The target was acyl carrier protein from Thermotogota: MRDLEIYEIVKGIIVKRMGVSASTVLPQSSLTEDIGADSLELVDLMMDLEEILGIRIENSELSDVETVRDVVNLIESKRRVSV

The starting binder was a nanobody, numbered sequentially along its chain: QVQLVESGGGLVQPGGSLRLSCAASGSIGRLLLSGWYRQAPGKQRELVAHISSSGSTYYADSVKGRFTISRDNAKNTVYLQMNSLKPEDTAVYYCNEVYLVVDPDDPDRAIVEVSWGQGTQVTVSS

The predicted pose of the binder on its target:
Amino acid sequence: MRDLEIYEIVKGIIVKRMGVSASTVLPQSSLTEDIGADSLELVDLMMDLEEILGIRIENSELSDVETVRDVVNLIESKRRVSV
Amino acid sequence: QVQLVESGGGLVQPGGSLRLSCAASGSIGRLLLSGWYRQAPGKQRELVAHISSSGSTYYADSVKGRFTISRDNAKNTVYLQMNSLKPEDTAVYYCNEVYLVVDPDDPDRAIVEVSWGQGTQVTVSS
């Protein structure tokens, strides 16, 4: 993760949506097993991220996302994709 | 309580330039990101540019090389310098700011809040 602001945005949205303590949201935290998001909550989190960051996340990309770090990496890849 | 006020929009000919300003009054937390979005008639609002609190920038492909985002921290103002304007840049331009807000009743809880401006019209027409 190179952009600490992106990590903080992802973490803040998770805390807001899931009502979990900020201390439990670590880069290695599993969205489902550690944070406890179900499939609908994951879609809602991604929609919030799309709106705030102005990116598009396809449902097929979510299958490869397990941890908070995976979310941040996906976002960073979309912001850096080009020549 | 934070209010964002955009200014600097107007009518300009193709190839012209405009500078938009977004002045923030107040703050609700620690600023993480400031951004410019635009919405043309009949289209969805789209990201134009972001600037992080550390100064990192991002631009939509459609504006790279023509638009520049910057921030004057002393004035709490974010700017969008728009050069080489085209008719397809015609839209209402909105600024936003993303804050990290600590809950005073639960200091272990910090959440993200977004504040939006009212918009300013940019029209590029001959």

All structures and changes in binding described here were predicted by computation, not measured.

## Step 1: Positions 108 and 111

The first step made Asp108→Leu/Ile111→Leu in CDR3 of the template, the best design so far. Asp108 had hydrogen-bonded to the target's Ser21 and, backbone to backbone, to its Ala22, while Ile111 lay against its Lys16. What the pair produced was weaker predicted binding. The variant could not be placed reliably on the target. Leucine has no hydrogen-bonding side chain to replace aspartate's, but either edit could have been responsible.

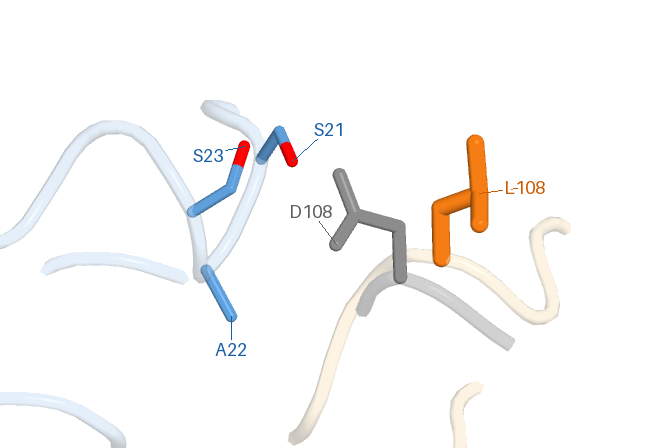
Asp108→Leu near target Ser21 and Ala22, with the old side chain gray, the new one orange and target residues blue. Here and below, any dashes link polar atoms that lie close in one sampled model; the text follows the consensus of the predictions, so the two can differ.

## Step 2: Positions 50 and 100

His50→Ala/Leu100→His changed a CDR2 histidine that touched the target's Leu53 and hydrogen-bonded to its Arg79, along with a CDR3 leucine that grazed its Glu8. Here the edits lowered predicted binding. No dependable complex emerged. Alanine probably left a gap where the histidine ring had been, though its effect was not isolated.

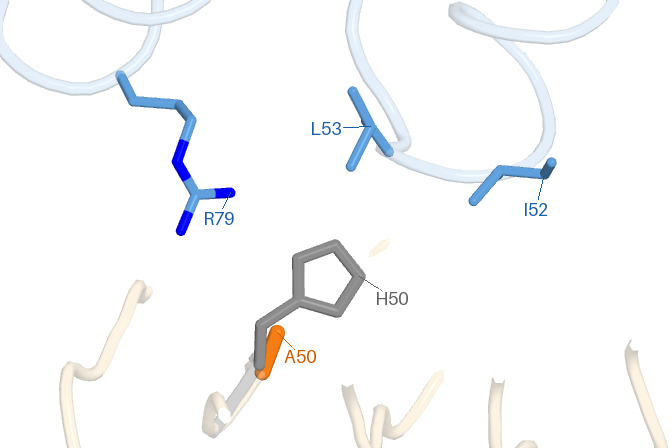
His50→Ala, overlaid on the template's pose, near target Leu53 and Arg79.

## Step 3: Positions 30 and 32

Arg30→Asn/Leu32→His altered CDR1, where Arg30 formed a salt bridge with the target's Glu8 and Leu32 rested on its Glu8 and Ile9. With these edits made, modelled binding went down. The binder's position became uncertain. Losing the positive charge, putting a polar ring against a hydrophobic residue, or both could explain this.

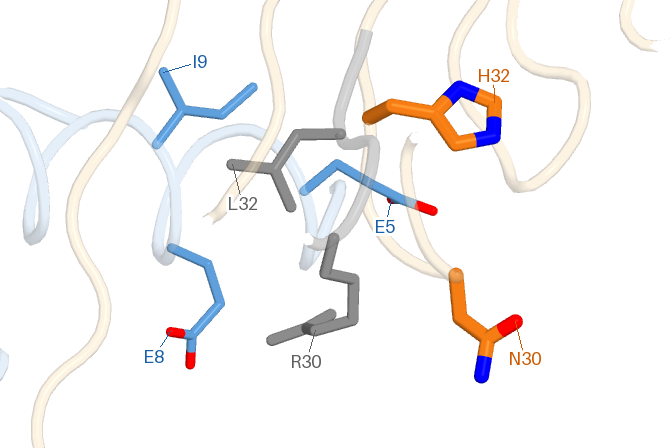
Arg30→Asn/Leu32→His near target Glu5, Glu8 and Ile9.

## Step 4: Positions 108 and 111

Asp108→Thr/Ile111→Arg returned to the residues facing the target's Ser21, Ala22 and Lys16. The pair amounted to a downgrade in predicted binding. It gave no trustworthy structure. Arginine may have been repelled by target Lys16, although this step and step 1 also shared the loss of the binder's aspartate and isoleucine.

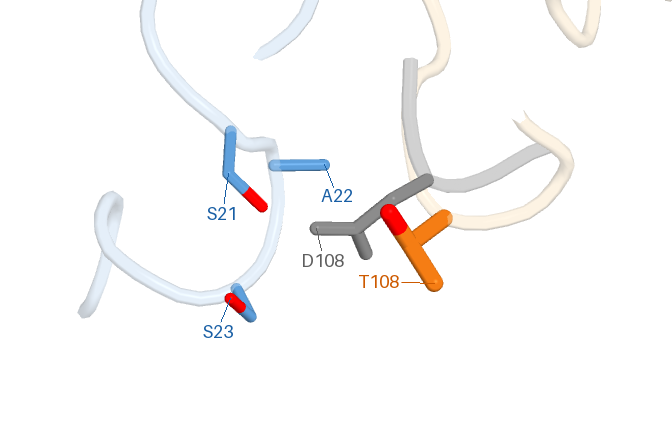
Asp108→Thr near target Ser21, Ala22 and Ser23.

## Step 5: Position 58

Tyr58→Thr replaced a CDR2 ring that lay against the target's Arg79. Set against the template, the variant was predicted to underperform. Its placement was unresolved. An aromatic ring offers arginine a broad surface, which short threonine probably could not supply.

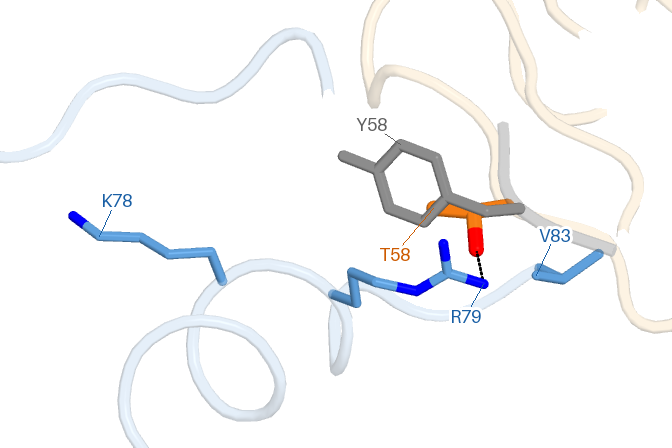
Tyr58→Thr near target Lys78 and Arg79.

## Step 6: Position 53

Ser53→His changed a CDR2 serine that hydrogen-bonded to the target's Glu5. With the edit applied, predicted binding was reduced. No clear binding arrangement was found. Histidine can form hydrogen bonds too, so its rigid ring may simply have fitted poorly.

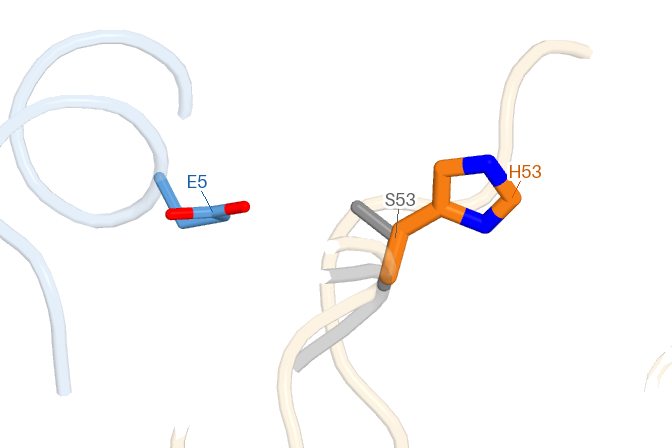
Ser53→His beside target Glu5.

## Step 7: Positions 54 and 58

Ser54→Arg/Tyr58→Val replaced a CDR2 serine that held the target's Glu5 through side chain and backbone, and the tyrosine against its Arg79. The result was weaker computed binding. The complex was poorly defined. Given step 5, losing the ring might have sufficed, so arginine's own effect remained unknown.

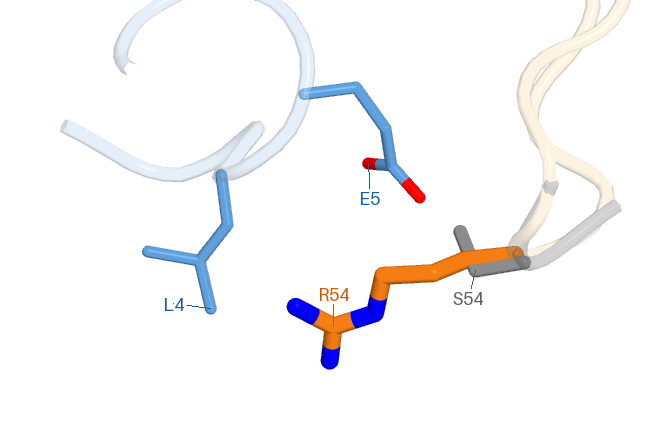
Ser54→Arg, overlaid on the template's pose, near target Leu4 and Glu5.

## Step 8: Position 33

Leu33→Glu changed a CDR1 residue in contact with the target's Ile9. Here the edit lowered predicted binding. The binder had no convincing position. Burying a carboxylate against a hydrophobic side chain is costly, and the target's nearby glutamates may have added repulsion.

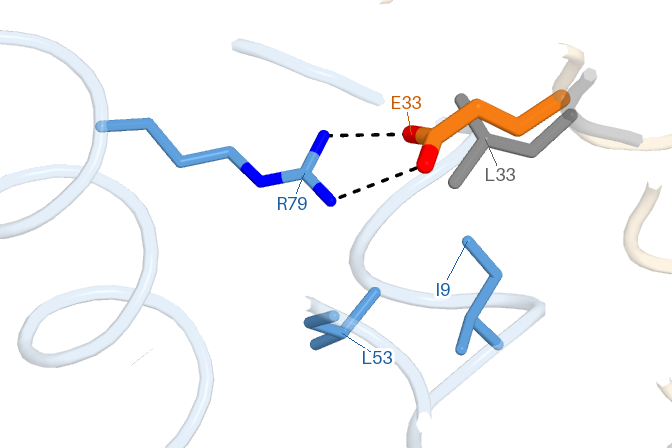
Leu33→Glu near target Ile9, Leu53 and Arg79.

## Step 9: Position 52

Ser52→Tyr enlarged a CDR2 residue touching the target's Glu5. With this edit made, predicted binding stayed about the same. Tyrosine kept that contact and hydrogen-bonded to target Arg79. Elsewhere, binder Arg45 gained a salt bridge to target Glu51 and binder Val112 a backbone hydrogen bond to target Gly12, while binder Asp108 lost its bond to target Ser21. The ring apparently fitted, but added contacts brought no clear benefit, and the template kept serine.

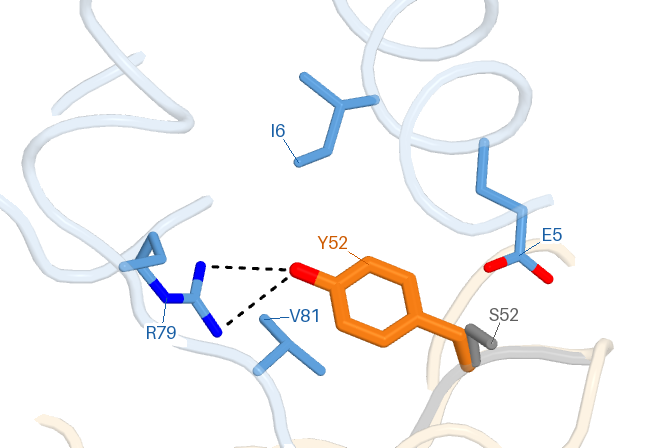
Ser52→Tyr near target Glu5 and Arg79.

## Step 10: Positions 109 and 112

Arg109→Tyr/Val112→Asn altered CDR3, where Arg109 touched the target's Val15 and Val112 sat on its Ile9, Gly12 and Ile13. The pair was an upgrade in predicted binding and became the template.

Tyr109 stayed against target Val15, while Asn112 kept target Ile9 and Gly12 and exchanged Ile13 for Ile52. Binder His50 gained a hydrogen bond to the backbone of target Leu53. The binder's Asp108 lost its bond to target Ser21, and its Glu113 lost a salt bridge to target Lys16. An uncharged ring plausibly suited valine better than arginine had, but neither edit was tested alone.

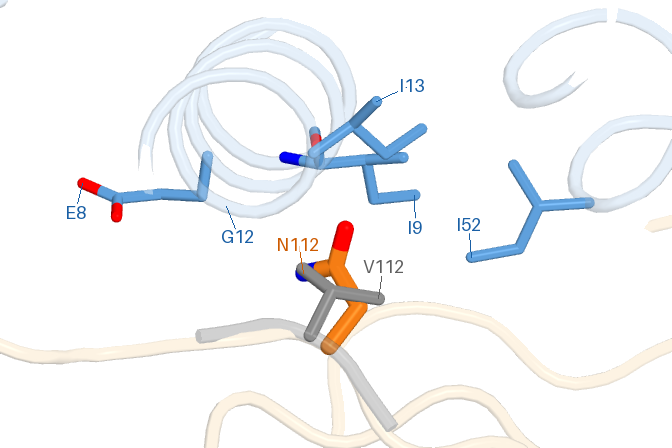
Val112→Asn near target Ile9, Gly12, Ile13 and Ile52.

## Step 11: Position 58

Tyr58→Asn replaced the ring that now touched the target's Arg79 and Ser82. The variant was predicted to fall far short of the template. It had no reliable placement. Threonine, valine and asparagine differ in polarity but are all small, suggesting that the ring's surface was what mattered.

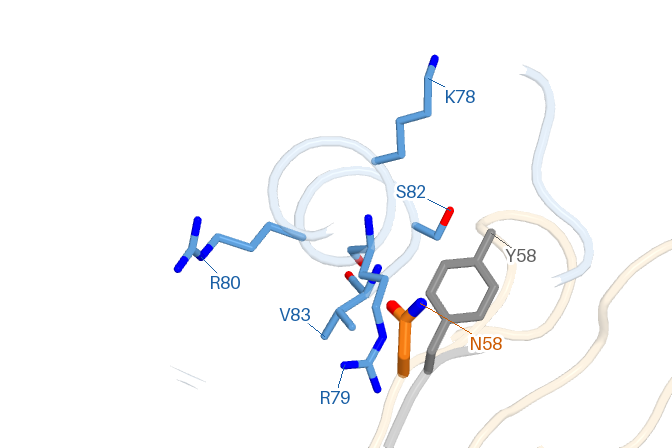
Tyr58→Asn near target Arg79 and Ser82.

## Step 12: Position 100

Leu100→Phe changed the CDR3 leucine that only brushed the target's Glu8. With the edit applied, modelled binding was greatly reduced. No credible complex formed. So slight a contact did not explain the loss; perhaps a ring here, like histidine in step 2, disturbed the loop's shape.

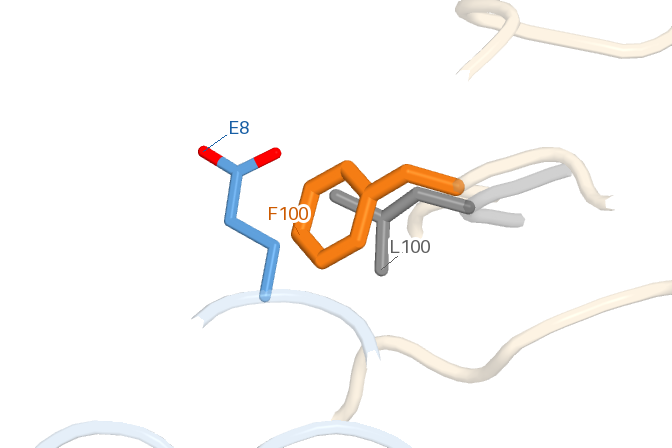
Leu100→Phe beside target Glu8.

## Step 13: Position 32

Leu32→Trp enlarged a CDR1 residue nestled among the target's Glu5, Glu8 and Ile9. What it produced was much weaker predicted binding. The binder's location was uncertain. Tryptophan was probably too bulky for a spot on the helix that leucine already filled.

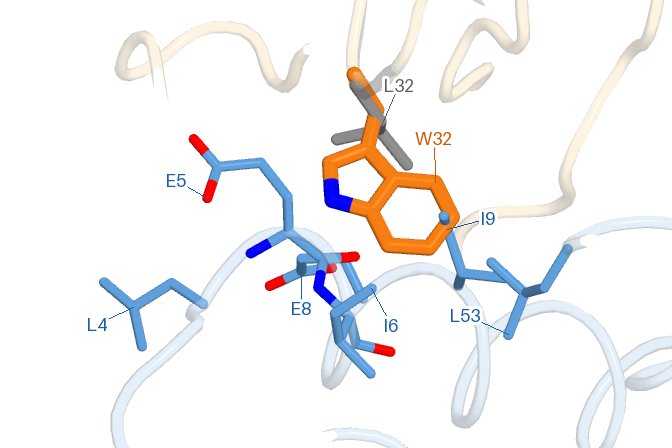
Leu32→Trp, overlaid on the template's pose, near target Glu5, Glu8 and Ile9.

## Step 14: Position 53

Ser53→Leu replaced the binder's serine that hydrogen-bonded to the target's Glu5. Here the edit raised predicted binding greatly, and it was carried into the template.

The leucine lay against target Glu5. The binder's Ser52 and Ser56 gained hydrogen bonds to target Asp3, and its Thr57 paired backbones with target Arg80, while its His50 lost packing against target Leu53. Glutamate has a hydrocarbon stem, and leucine may have fitted it as histidine's flat ring could not, settling CDR2 where its neighbours could bond.

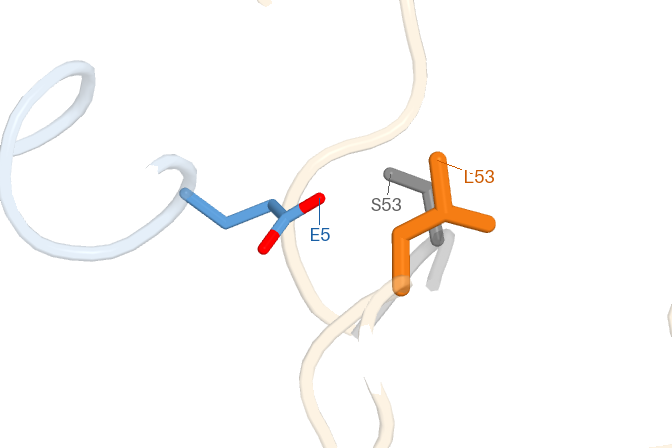
Ser53→Leu beside target Glu5.

## Step 15: Position 32

Leu32→Asn changed the residue among the target's Glu5, Glu8 and Ile9 again. With this edit made, computed binding dropped sharply. No dependable structure resulted. Asparagine is near leucine in size but polar, so this site seemed to need hydrophobicity as well as fit.

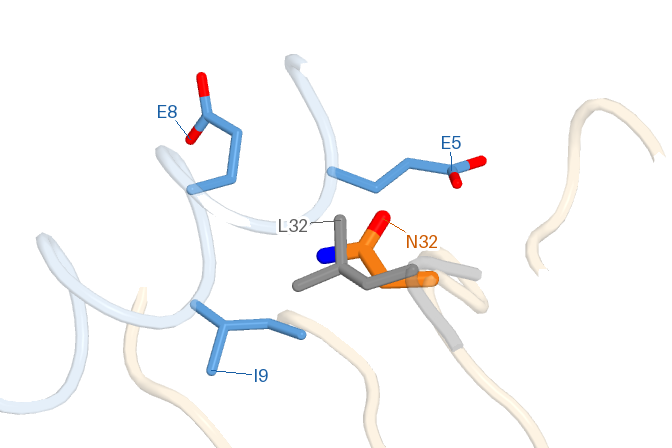
Leu32→Asn near target Glu5, Glu8 and Ile9.

## Step 16: Positions 59 and 112

Tyr59→Glu/Asn112→Tyr changed a CDR2 ring against the target's Arg80 and the CDR3 residue touching its Ile9 and Ile52. The pair was a large downgrade in predicted binding. The complex could not be resolved. Tyrosine may have crowded a site that had held compact valine and asparagine, or the lost ring at 59 may have mattered.

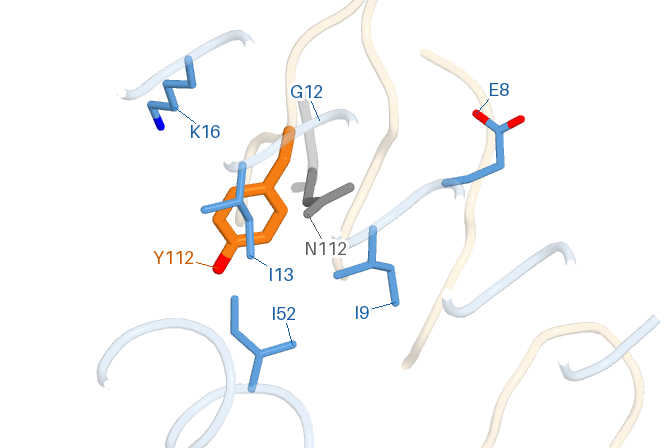
Asn112→Tyr near target Ile9, Gly12 and Ile52.

## Step 17: Position 51

Ile51→Asn changed a CDR2 residue with only a glancing contact to the target's Arg79. The variant was predicted to underperform the template by a wide margin. Asparagine made the same faint contact, so the interface offered no explanation. This isoleucine usually points into a nanobody's core, and a polar replacement may have unsettled CDR2.

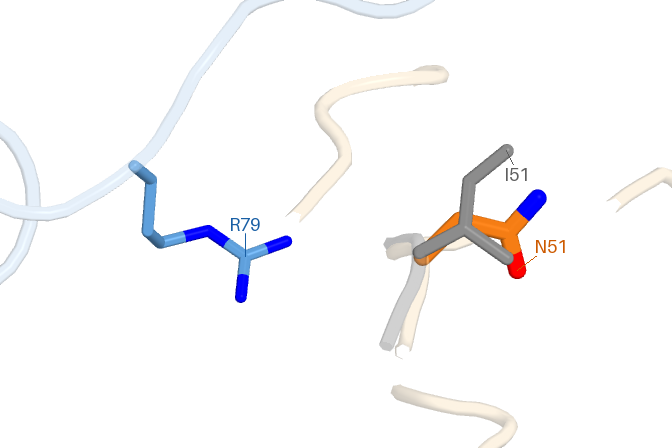
Ile51→Asn beside target Arg79.

## Step 18: Positions 52 and 111

Ser52→Asn/Ile111→Pro replaced a serine that hydrogen-bonded to the target's Asp3 and touched its Glu5, and the isoleucine against its Lys16. With both applied, predicted binding was much reduced. No clear placement emerged. Position 52 had tolerated tyrosine in an earlier template, making proline's constraint on CDR3 a plausible but unproven cause.

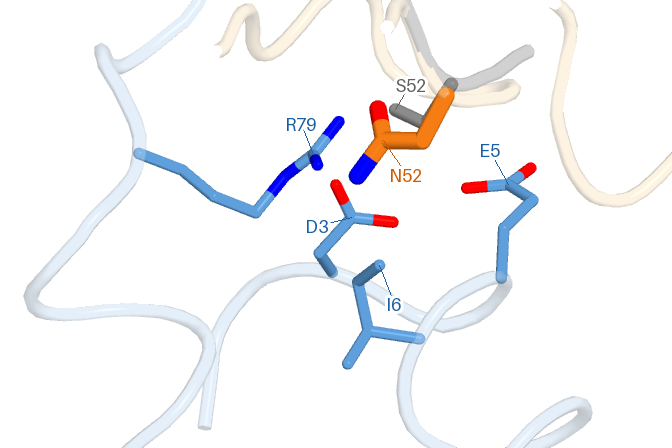
Ser52→Asn, overlaid on the template's pose, near target Asp3 and Glu5.

## Step 19: Positions 32 and 53

Leu32→Phe/Leu53→Ile changed two binder leucines that touched the target's Glu5, the first also contacting its Glu8 and Ile9. What they produced was far weaker predicted binding. The arrangement was again unreliable. Phenylalanine may have crowded the helix, as suspected for tryptophan, or isoleucine's branch near the backbone may have fitted poorly.

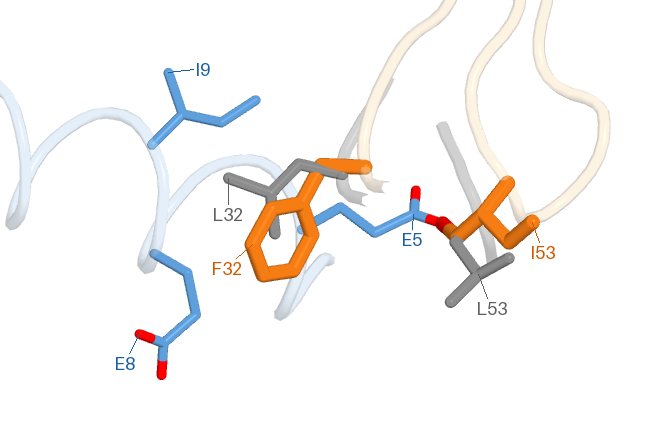
Leu32→Phe/Leu53→Ile near target Glu5, Glu8 and Ile9.

## The final design

The best design carried Ser53→Leu/Arg109→Tyr/Val112→Asn: QVQLVESGGGLVQPGGSLRLSCAASGSIGRLLLSGWYRQAPGKQRELVAHISLSGSTYYADSVKGRFTISRDNAKNTVYLQMNSLKPEDTAVYYCNEVYLVVDPDDPDYAINEVSWGQGTQVTVSS

It was predicted to bind far better than the starting nanobody, with moderate confidence in the modelled interface.

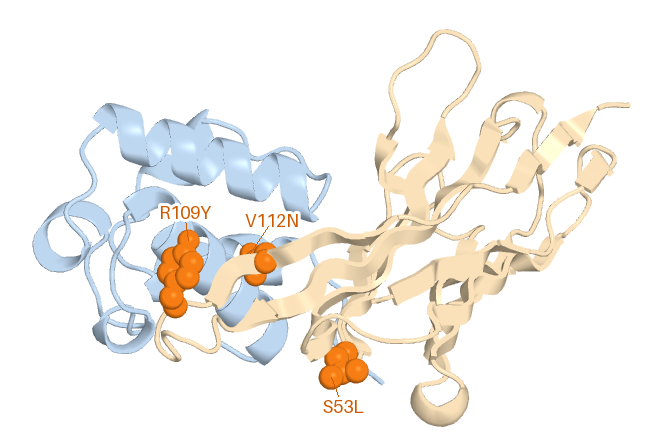
The final complex, with the target pale blue, the binder pale orange and side chains differing from the start as orange spheres.

## What the target wanted

The predictions favored covering the target's Ile9 and Ile52 with moderately sized, mostly hydrophobic side chains: the binder's Leu32, Leu33, Val98 and Val114, with compact Asn112 alongside. Around the target's Asp3, Glu5 and Glu8, they favored leucine at binder position 53, flanked by hydrogen-bonding serines at 52, 54 and 56, with Arg30 supplying a salt bridge.

At the target's Arg79 and Arg80, the favored binder offered rings from His50, Tyr58 and Tyr59 and backbone pairing from Thr57. Its Asp108, Tyr109 and Ile111 met the target's Ser21, Val15 and Lys16, respectively, and its framework Tyr37 and Leu47 covered target Gly54. Single edits gave the firmest support for binder Leu32, Leu33, Leu53 and Tyr58; the other contacts rested largely on paired edits or the structure alone.

The predictions disfavored polar or bulky residues at binder position 32, negative charge at 33, histidine at 53 and small side chains at 58. They also favored leaving the binder's Ile51 and Leu100 alone, although both made little contact with the target.